# Nanobody mutations at the interface with the phage regulator AlpA

The target is the phage transcriptional regulator AlpA from Burkholderiaceae.

Target sequence: MANKSTPTEARLVLPQDGVSRFTQIAAFLPFSRETWRKLVRDGKAPQPIRIGDRCTVWKNADIHAWLASPNTYQVN

Starting nanobody, numbered sequentially along the chain: QVQLQESGGGLVQAGGSLRLSCAASGRTDNILYMGWYRQAPGKERELVATIYSDGLPLYADSVRGRFTIARDNAKNTVYLQMNSLNPEDTAVYYCNAAQYYYETGEFTAYWGQGTQVTVSS

In silico complex, binder last:
């Protein structure tokens, strides 16, 4: 019964430090990239960091902070 | 290990209501979110609704205003109240939960076996 984008009963670890692209954090979210983009745009999810012209990442520490309290998360 | 048990599915007339329940058992500490996906024949599985432990609900646009998700953290149970049902809501509904430990970053997603909801015209 596995979803193609979500491993069934797979054990994953989000690293405590470093950065992740959306494709790396998607496994920890029940919703789409478009929903994540809306949350980011609205200041309800962490702001990304651009690395060069084509690489957008999020600090793993910020993702952990969001996961701890998503209902009340505010940028700054 | 977390086990998910769905209940409340069935056959209902268009315009009617159903209430789905899903209880988590086993090692149920640190359940980050619980929710529901559905899959109709010939379609991809889609998120219906999810609710985080701190009370944040998220809904698919197609069900907003008609479905309500609620969570009892003490019982590790999630409920989906489905009102104003129509035939396009016909699908197998799957309970989903994620267990997440902030200190280690460990994350595990769990799925139920599904419950059929059929809405007749």
């Amino acid at each position: 019964m596995a979803n193609k984008s979500t491993p069934t009963e797979a054990r994953l670890v989000l690293p405590q430090d470093g950065v992740s692209r959306f494709t790396q954090i998607a496994a920890f979210l029940p919703f789409s990239r478009e929903t994540w983009r809306k949350l980011v745009r609205d200041g309800k999810a962490p702001q990304p960091i651009r690395i060069g012209d084509r690489c957008t990442v999020w600090k793993n520490a910020d993702i952990h902070a969001w996961l701890a309290s998503p209902n009340t998360y505010q940028v700054n | 290990q977390v086990q998910l048990q769905e209940s409340g599915g069935g056959l209902v007339q268009a315009g009617g209501s159903l209430r789905l329940s899903c209880a988590a058992s086993g090692r149920t500490d640190n359940i980050l979110y619980m929710g529901w996906y559905r899959q109709a024949p010939g379609k991809e599985r889609e998120l219906v609704a999810t609710i985080y432990s701190d009370g944040l609900p998220l809904y698919a646009d197609s069900v907003r205003g008609r479905f309500t998700i609620a969570r009892d953290n003490a019982k590790n149970t999630v409920y989906l109240q489905m009102n104003s049902l129509n035939p396009e809501d016909t699908a197998v509904y799957y309970c989903n939960a994620a267990q997440y430990y902030y200190e280690t970053g460990e994350f595990t997603a769990y799925w139920g076996q599904g419950t059929q909801v059929t809405v007749s015209s």

All structures and binding outcomes here are computational predictions, and none has been measured.

## Loop contacts around target P30, L67 and N71

The mutant combining D54Y and L56V is predicted to be strongly deleterious relative to the starting nanobody. Both original CDR2 residues pack against target P70 and N71, and D54 also hydrogen bonds with N71. The mutant cannot be placed reliably on the target. A bulky ring at 54 or a shortened side chain at 56 may fit this loop poorly.

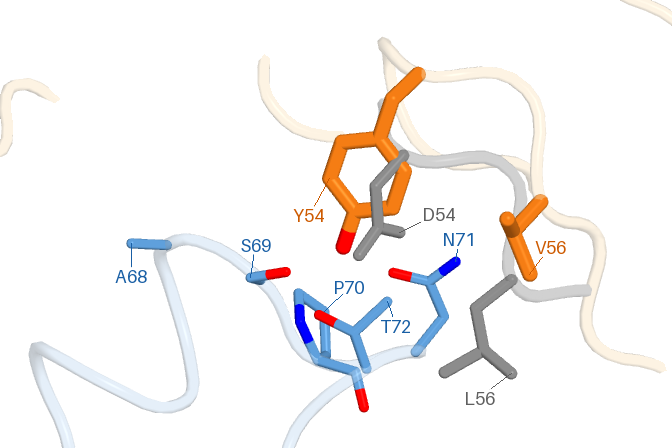
D54Y and L56V beside target S69, P70 and N71, with old side chains in gray, new ones in orange and target residues in blue. These views use one predicted model apiece and draw its polar contacts as dashes; the text counts only contacts that most of the models share.

L32Y with T104G gives a much poorer predicted binder. In CDR1, L32 rests on L67 of a target helix, while T104 in CDR3 only grazes target V13 and Q16. No dependable complex emerges, leaving crowding by tyrosine and loosening of the loop by glycine as possible causes.

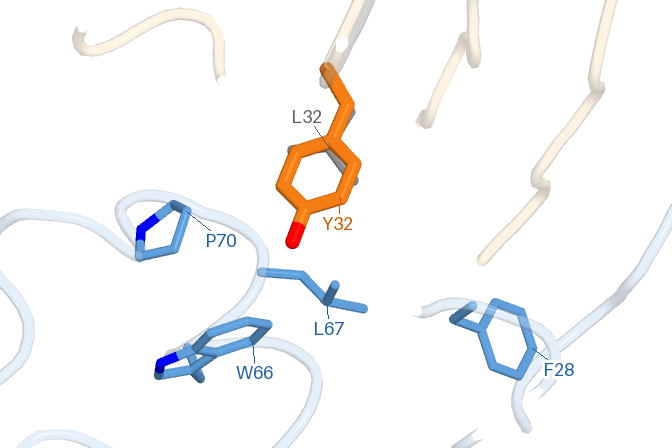
L32Y near target F28, W66, L67 and P70.

Pairing T50Y with Y102F is predicted to be deleterious. T50 in CDR2 packs on target P30, and Y102 in CDR3 lies against target H64 while its backbone bonds to target Q16. The mutant's binding mode is uncertain. Y102F removes only a hydroxyl, so the added bulk at 50 is a plausible, though unproven, cause.

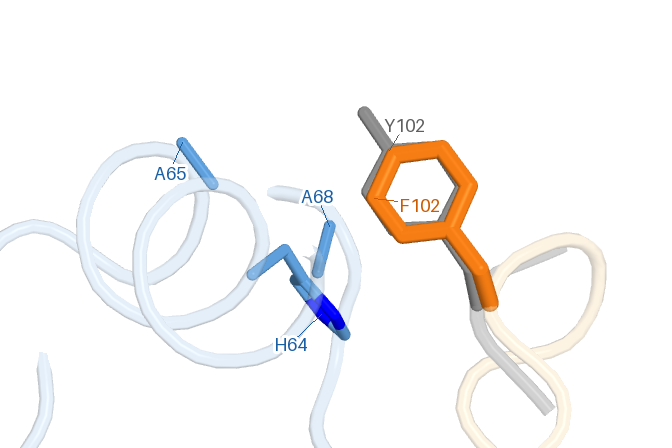
Y102F near target H64, A65 and A68.

The CDR2 mutations L56W and L58V are together predicted to be neutral. W56 keeps leucine's contacts with target P70 and N71 and extends to target L39 and W66, while V58 still meets target F31. However, binder Y52 loses target W66, and binder D54 loses its packing on P70 and its backbone bond to N71. These gains and losses may cancel, and the starting nanobody remains the current lead.

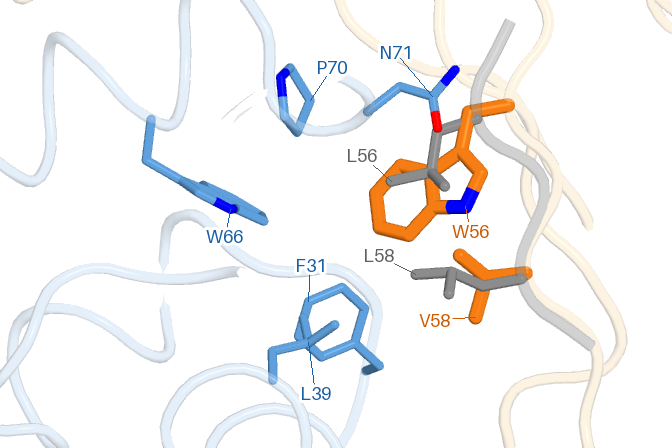
L56W and L58V with target F31, L39, W66, P70 and N71.

## CDR3 and its partners in CDR1 and CDR2

With Y33M and G105L, the nanobody is a far poorer predicted binder. Y33 in CDR1 packs on target P30, and G105 in CDR3 forms a main-chain hydrogen bond with target L14. The mutant has no trustworthy pose. Methionine lacks the flat ring that suits proline, and leucine may disfavor a backbone shape open to glycine.

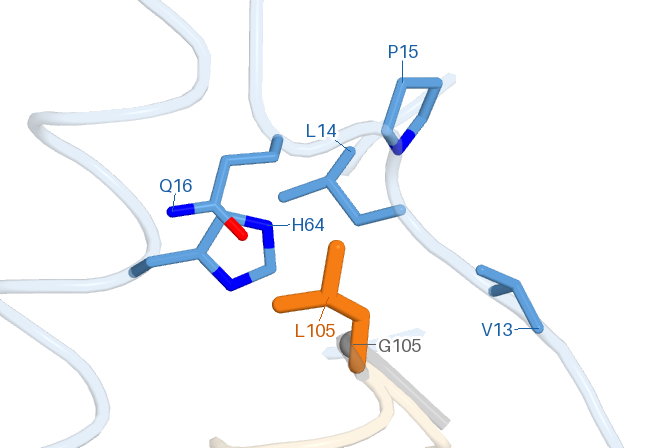
G105L beside target V13, L14, P15 and Q16.

L32H combined with Y102R is predicted to be beneficial and becomes the current lead. H32 preserves the packing on target L67. R102 retains the backbone bond to target Q16 but packs on target A68 instead of H64. Binder D54 and T108 lose their packing on target P70 and E9, respectively. Both new side chains offer polar groups alongside a packing surface, which might suit partly exposed sites, but the contacts do not clearly explain the gain.

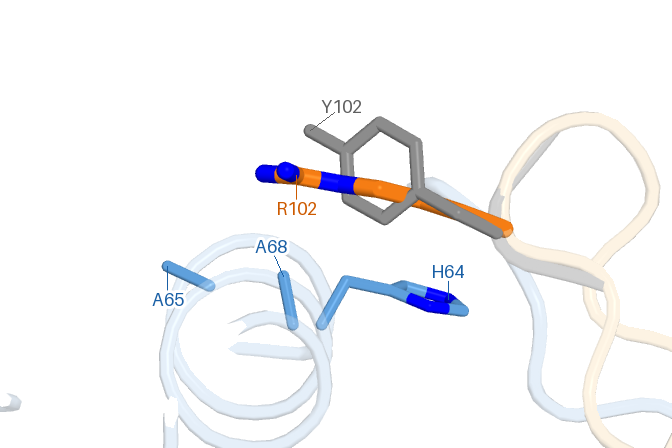
Y102R near target H64, A65 and A68.

Adding Y52F and E106D to this lead yields a poorer predicted binder. F52 in CDR2 keeps tyrosine's contacts with target P30, F31, W66 and P70. In CDR3, E106 only brushes target R11, L12 and V13, and the shorter D106 no longer reaches R11. Losing the hydroxyl or drawing the acid away from arginine may be costly, even though binder H32 gains a bond to the target L67 backbone and binder T108 now packs on R11.

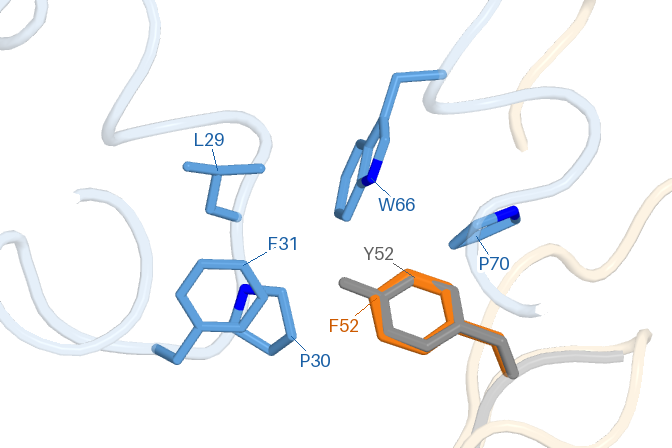
Y52F among target P30, F31, W66 and P70.

The G55A and F107W mutant is predicted to be highly deleterious. G55 in CDR2 has only marginal contact with target N71. F107 in CDR3 pairs its backbone with target strand residue L12 and sets its ring against target F28. The mutant's placement is unresolved, perhaps because tryptophan is too large there or alanine strains CDR2.

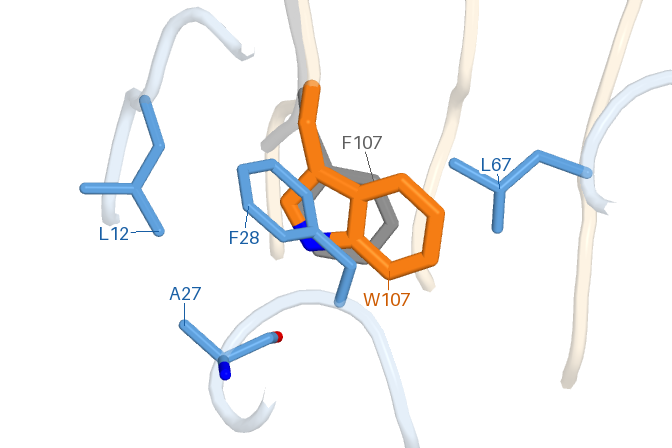
F107W near target L12, A27, F28 and L67.

Y100N and A109H, both in CDR3, make a much poorer predicted binder. Y100 hydrogen bonds to target H64 and packs on H64 and L67, whereas A109 scarcely meets target T8 and E9. No reliable structure is available for the mutant complex. Asparagine can hydrogen bond, but probably lacks the reach and surface to replace tyrosine against this helix.

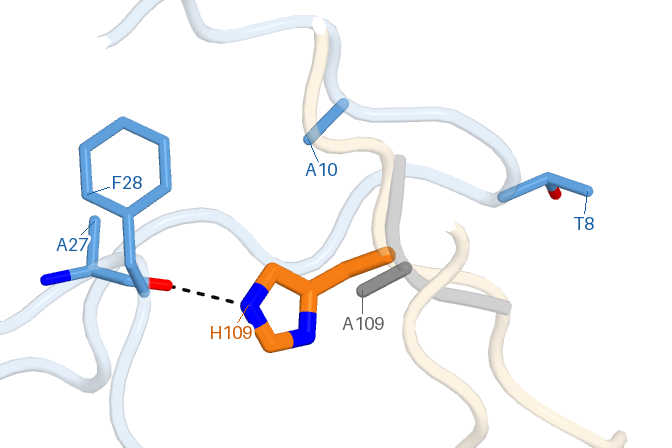
A109H near target T8, A10, A27 and F28.

## Contacts near target N71, Q16 and F31

D54E with A109Q is predicted to be strongly deleterious. E54 still packs on target N71 but loses the hydrogen bonds that aspartate makes with it. Binder Y52 and L56 also lose target W66 and P70, respectively. Q109 turns a marginal contact into a bond to the target A27 backbone, and binder H32 gains target P70. These additions apparently fail to offset a weakened CDR2 contact, suggesting that side-chain length matters at 54.

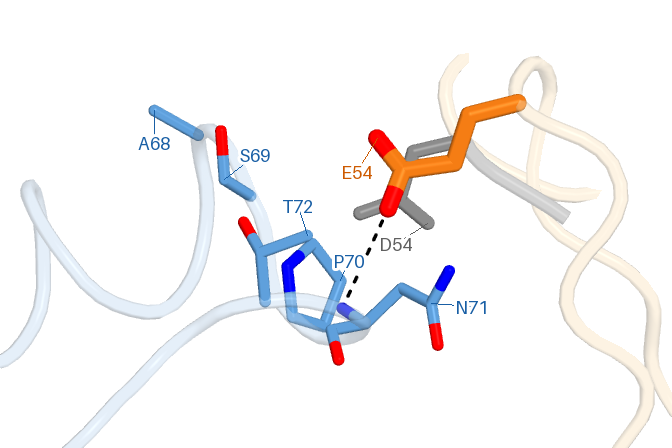
D54E beside target S69, P70, N71 and T72.

The mutant carrying G55Y and R102K is a poorer predicted binder than the current lead. Despite its size, Y55 makes only the same glancing contact with target N71 as glycine. K102 keeps the backbone bond to target Q16 but gives up target A68, while binder T108 regains target E9. These small shifts leave the decline unexplained, although CDR2 may depend on glycine's flexibility.

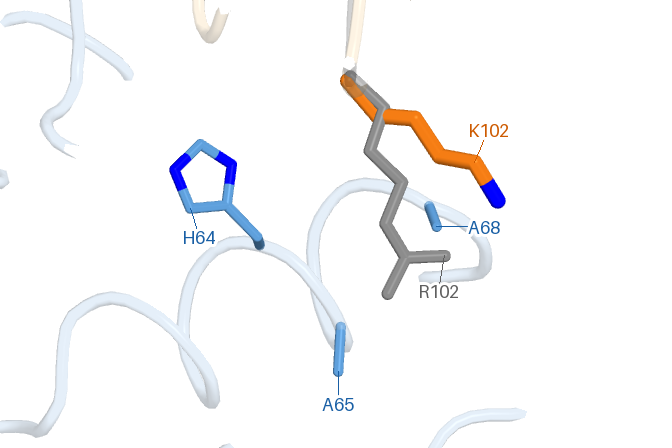
R102K near target H64, A65 and A68.

L58I together with R102I is predicted to be strongly beneficial, and the current lead now carries H32, I58 and I102. I58 maintains the packing on target F31 and adds T35 of a target helix, so its branching may fit this surface more closely. I102 keeps the backbone bond to target Q16 and, like lysine, does not pack on A68, which suggests that this packing is dispensable. Isoleucine could help by stiffening CDR3, but neither mutation is tested alone.

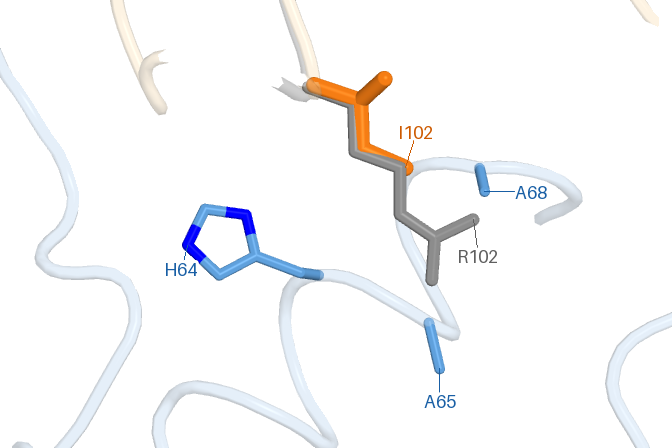
R102I near target H64, A65 and A68.

## The target's L67–N71 surface and neighboring contacts

Against this lead, H32W with T108V is a far poorer predicted binder. H32 packs on target L67, and T108 in CDR3 on target E9. The mutant adopts no well-defined pose. Tryptophan may crowd position 32, as tyrosine might have earlier, while valine removes a hydroxyl beside a charged target residue.

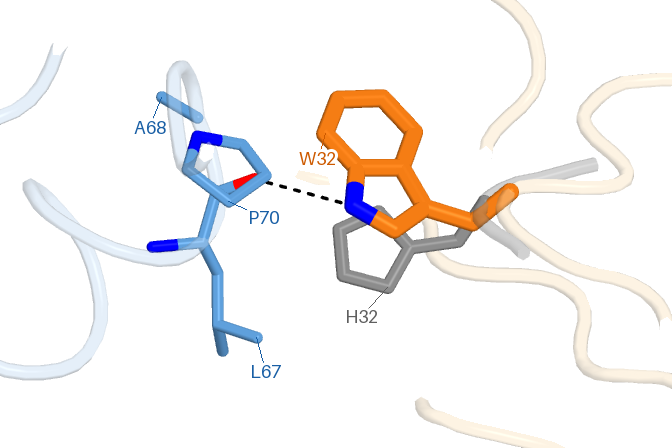
H32W near target L67, A68 and P70.

Although chemically conservative, D54N and E103D are together predicted to be highly deleterious. D54 hydrogen bonds with target N71, whereas E103 in CDR3 makes only slight contact with target Q16. The mutant complex cannot be modelled with confidence. Asparagine keeps aspartate's size but changes its charge and hydrogen-bonding pattern, which may matter beside N71.

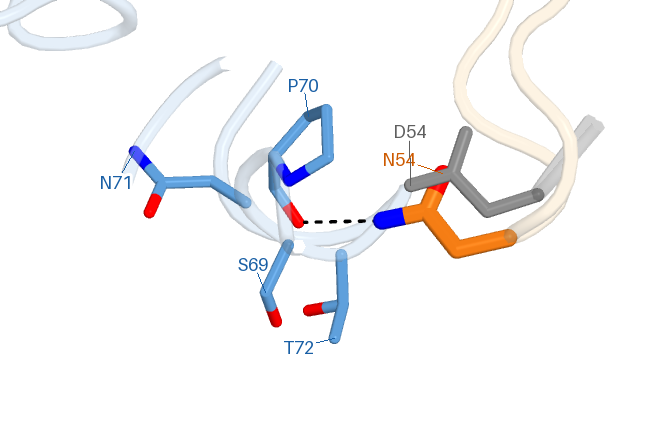
D54N beside target S69, P70, N71 and T72.

Y52F paired with D54N also produces a much poorer predicted binder. The original residues span target P30, F31, W66, P70 and N71, and the mutant has no credible placement. Y52F retained its contacts in an earlier, less impaired mutant. Suspicion therefore falls on D54N, although the backgrounds differ.

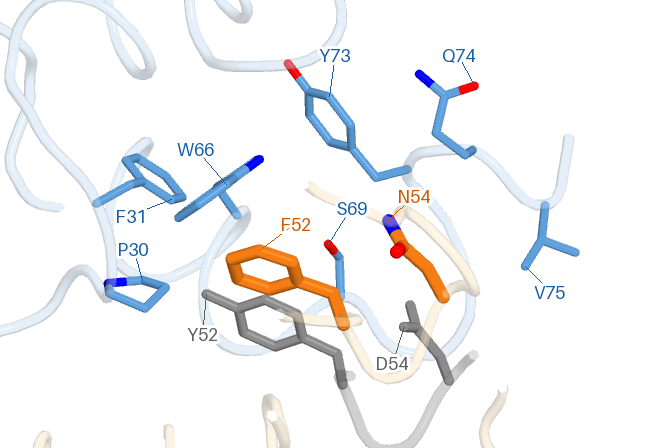
Y52F and D54N with target P30, F31, W66 and S69.

The combination of I58V and Y100R is predicted to be severely deleterious. I58 covers target F31 and T35, and Y100 engages target H64 and L67. The mutant's contacts are too uncertain to interpret. Valine at 58 appeared in a neutral mutant, whereas both replacements of Y100 accompany large losses, pointing tentatively to a need for the tyrosine ring.

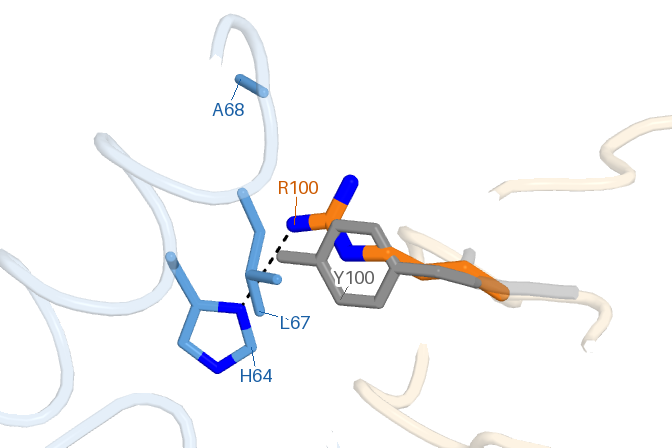
Y100R near target H64, L67 and A68.

H32L with D54E is a far poorer predicted binder, and the current lead stands. H32 packs on target L67 and D54 bonds to target N71, but the mutant's pose is undetermined. Leucine also packed on L67 in the starting nanobody, while E54 previously lost the N71 hydrogen bonds, making D54E the likelier liability.

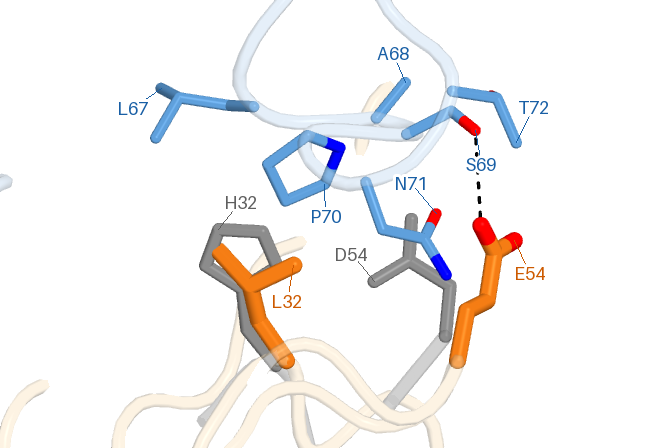
D54E and H32L beside target L67, A68, P70 and N71.

## What the predictions favor at the AlpA surface

The best design carries L32H, L58I and Y102I. It has a confidently modelled interface and is a much better predicted binder than the starting nanobody.

Final sequence: QVQLQESGGGLVQAGGSLRLSCAASGRTDNIHYMGWYRQAPGKERELVATIYSDGLPIYADSVRGRFTIARDNAKNTVYLQMNSLNPEDTAVYYCNAAQYYIETGEFTAYWGQGTQVTVSS

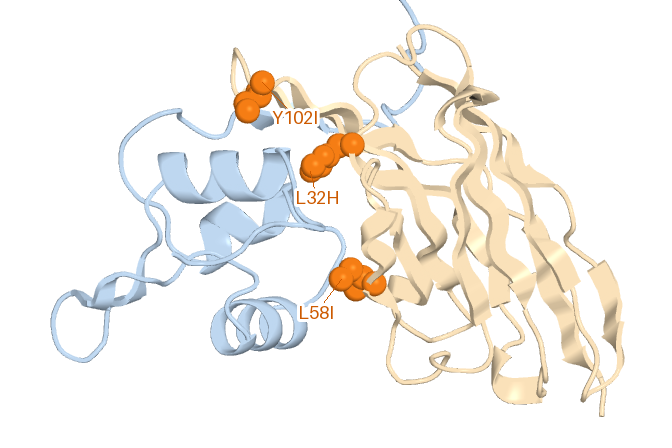
The final complex, with the target in pale blue, the binder in pale orange and side chains that differ from the start as orange spheres.

The predictions favor a largely nonpolar and aromatic surface over target P30, F31, W66 and P70, supplied by binder Y33, L47, T50, Y52, L56 and I58, with isoleucine also reaching target T35. Framework Y37 adds a hydrogen bond to the P30 backbone. Target N71 appears to prefer a short acid at binder position 54, since every mutant with tyrosine, glutamate or asparagine there is a much poorer predicted binder.

On the helix bearing target H64 and L67, the models favor tyrosine at binder position 100 for combined packing and hydrogen bonding, and a medium-sized residue such as histidine at 32. Binder G105, F107 and I102 make backbone bonds to target L14, L12 and Q16. Position 102 accommodates varied side chains, with isoleucine in the best design. Binder F107 also packs on target F28, E106 forms a salt bridge with target R11, and T108 and Y110 lie against target E9.

The predictions argue against larger rings at binder positions 32, 50 and 107, against replacing D54, Y100 or the glycines at 55 and 105, and against shortening E106. Because every mutant changes two residues, these preferences for individual positions remain inferences.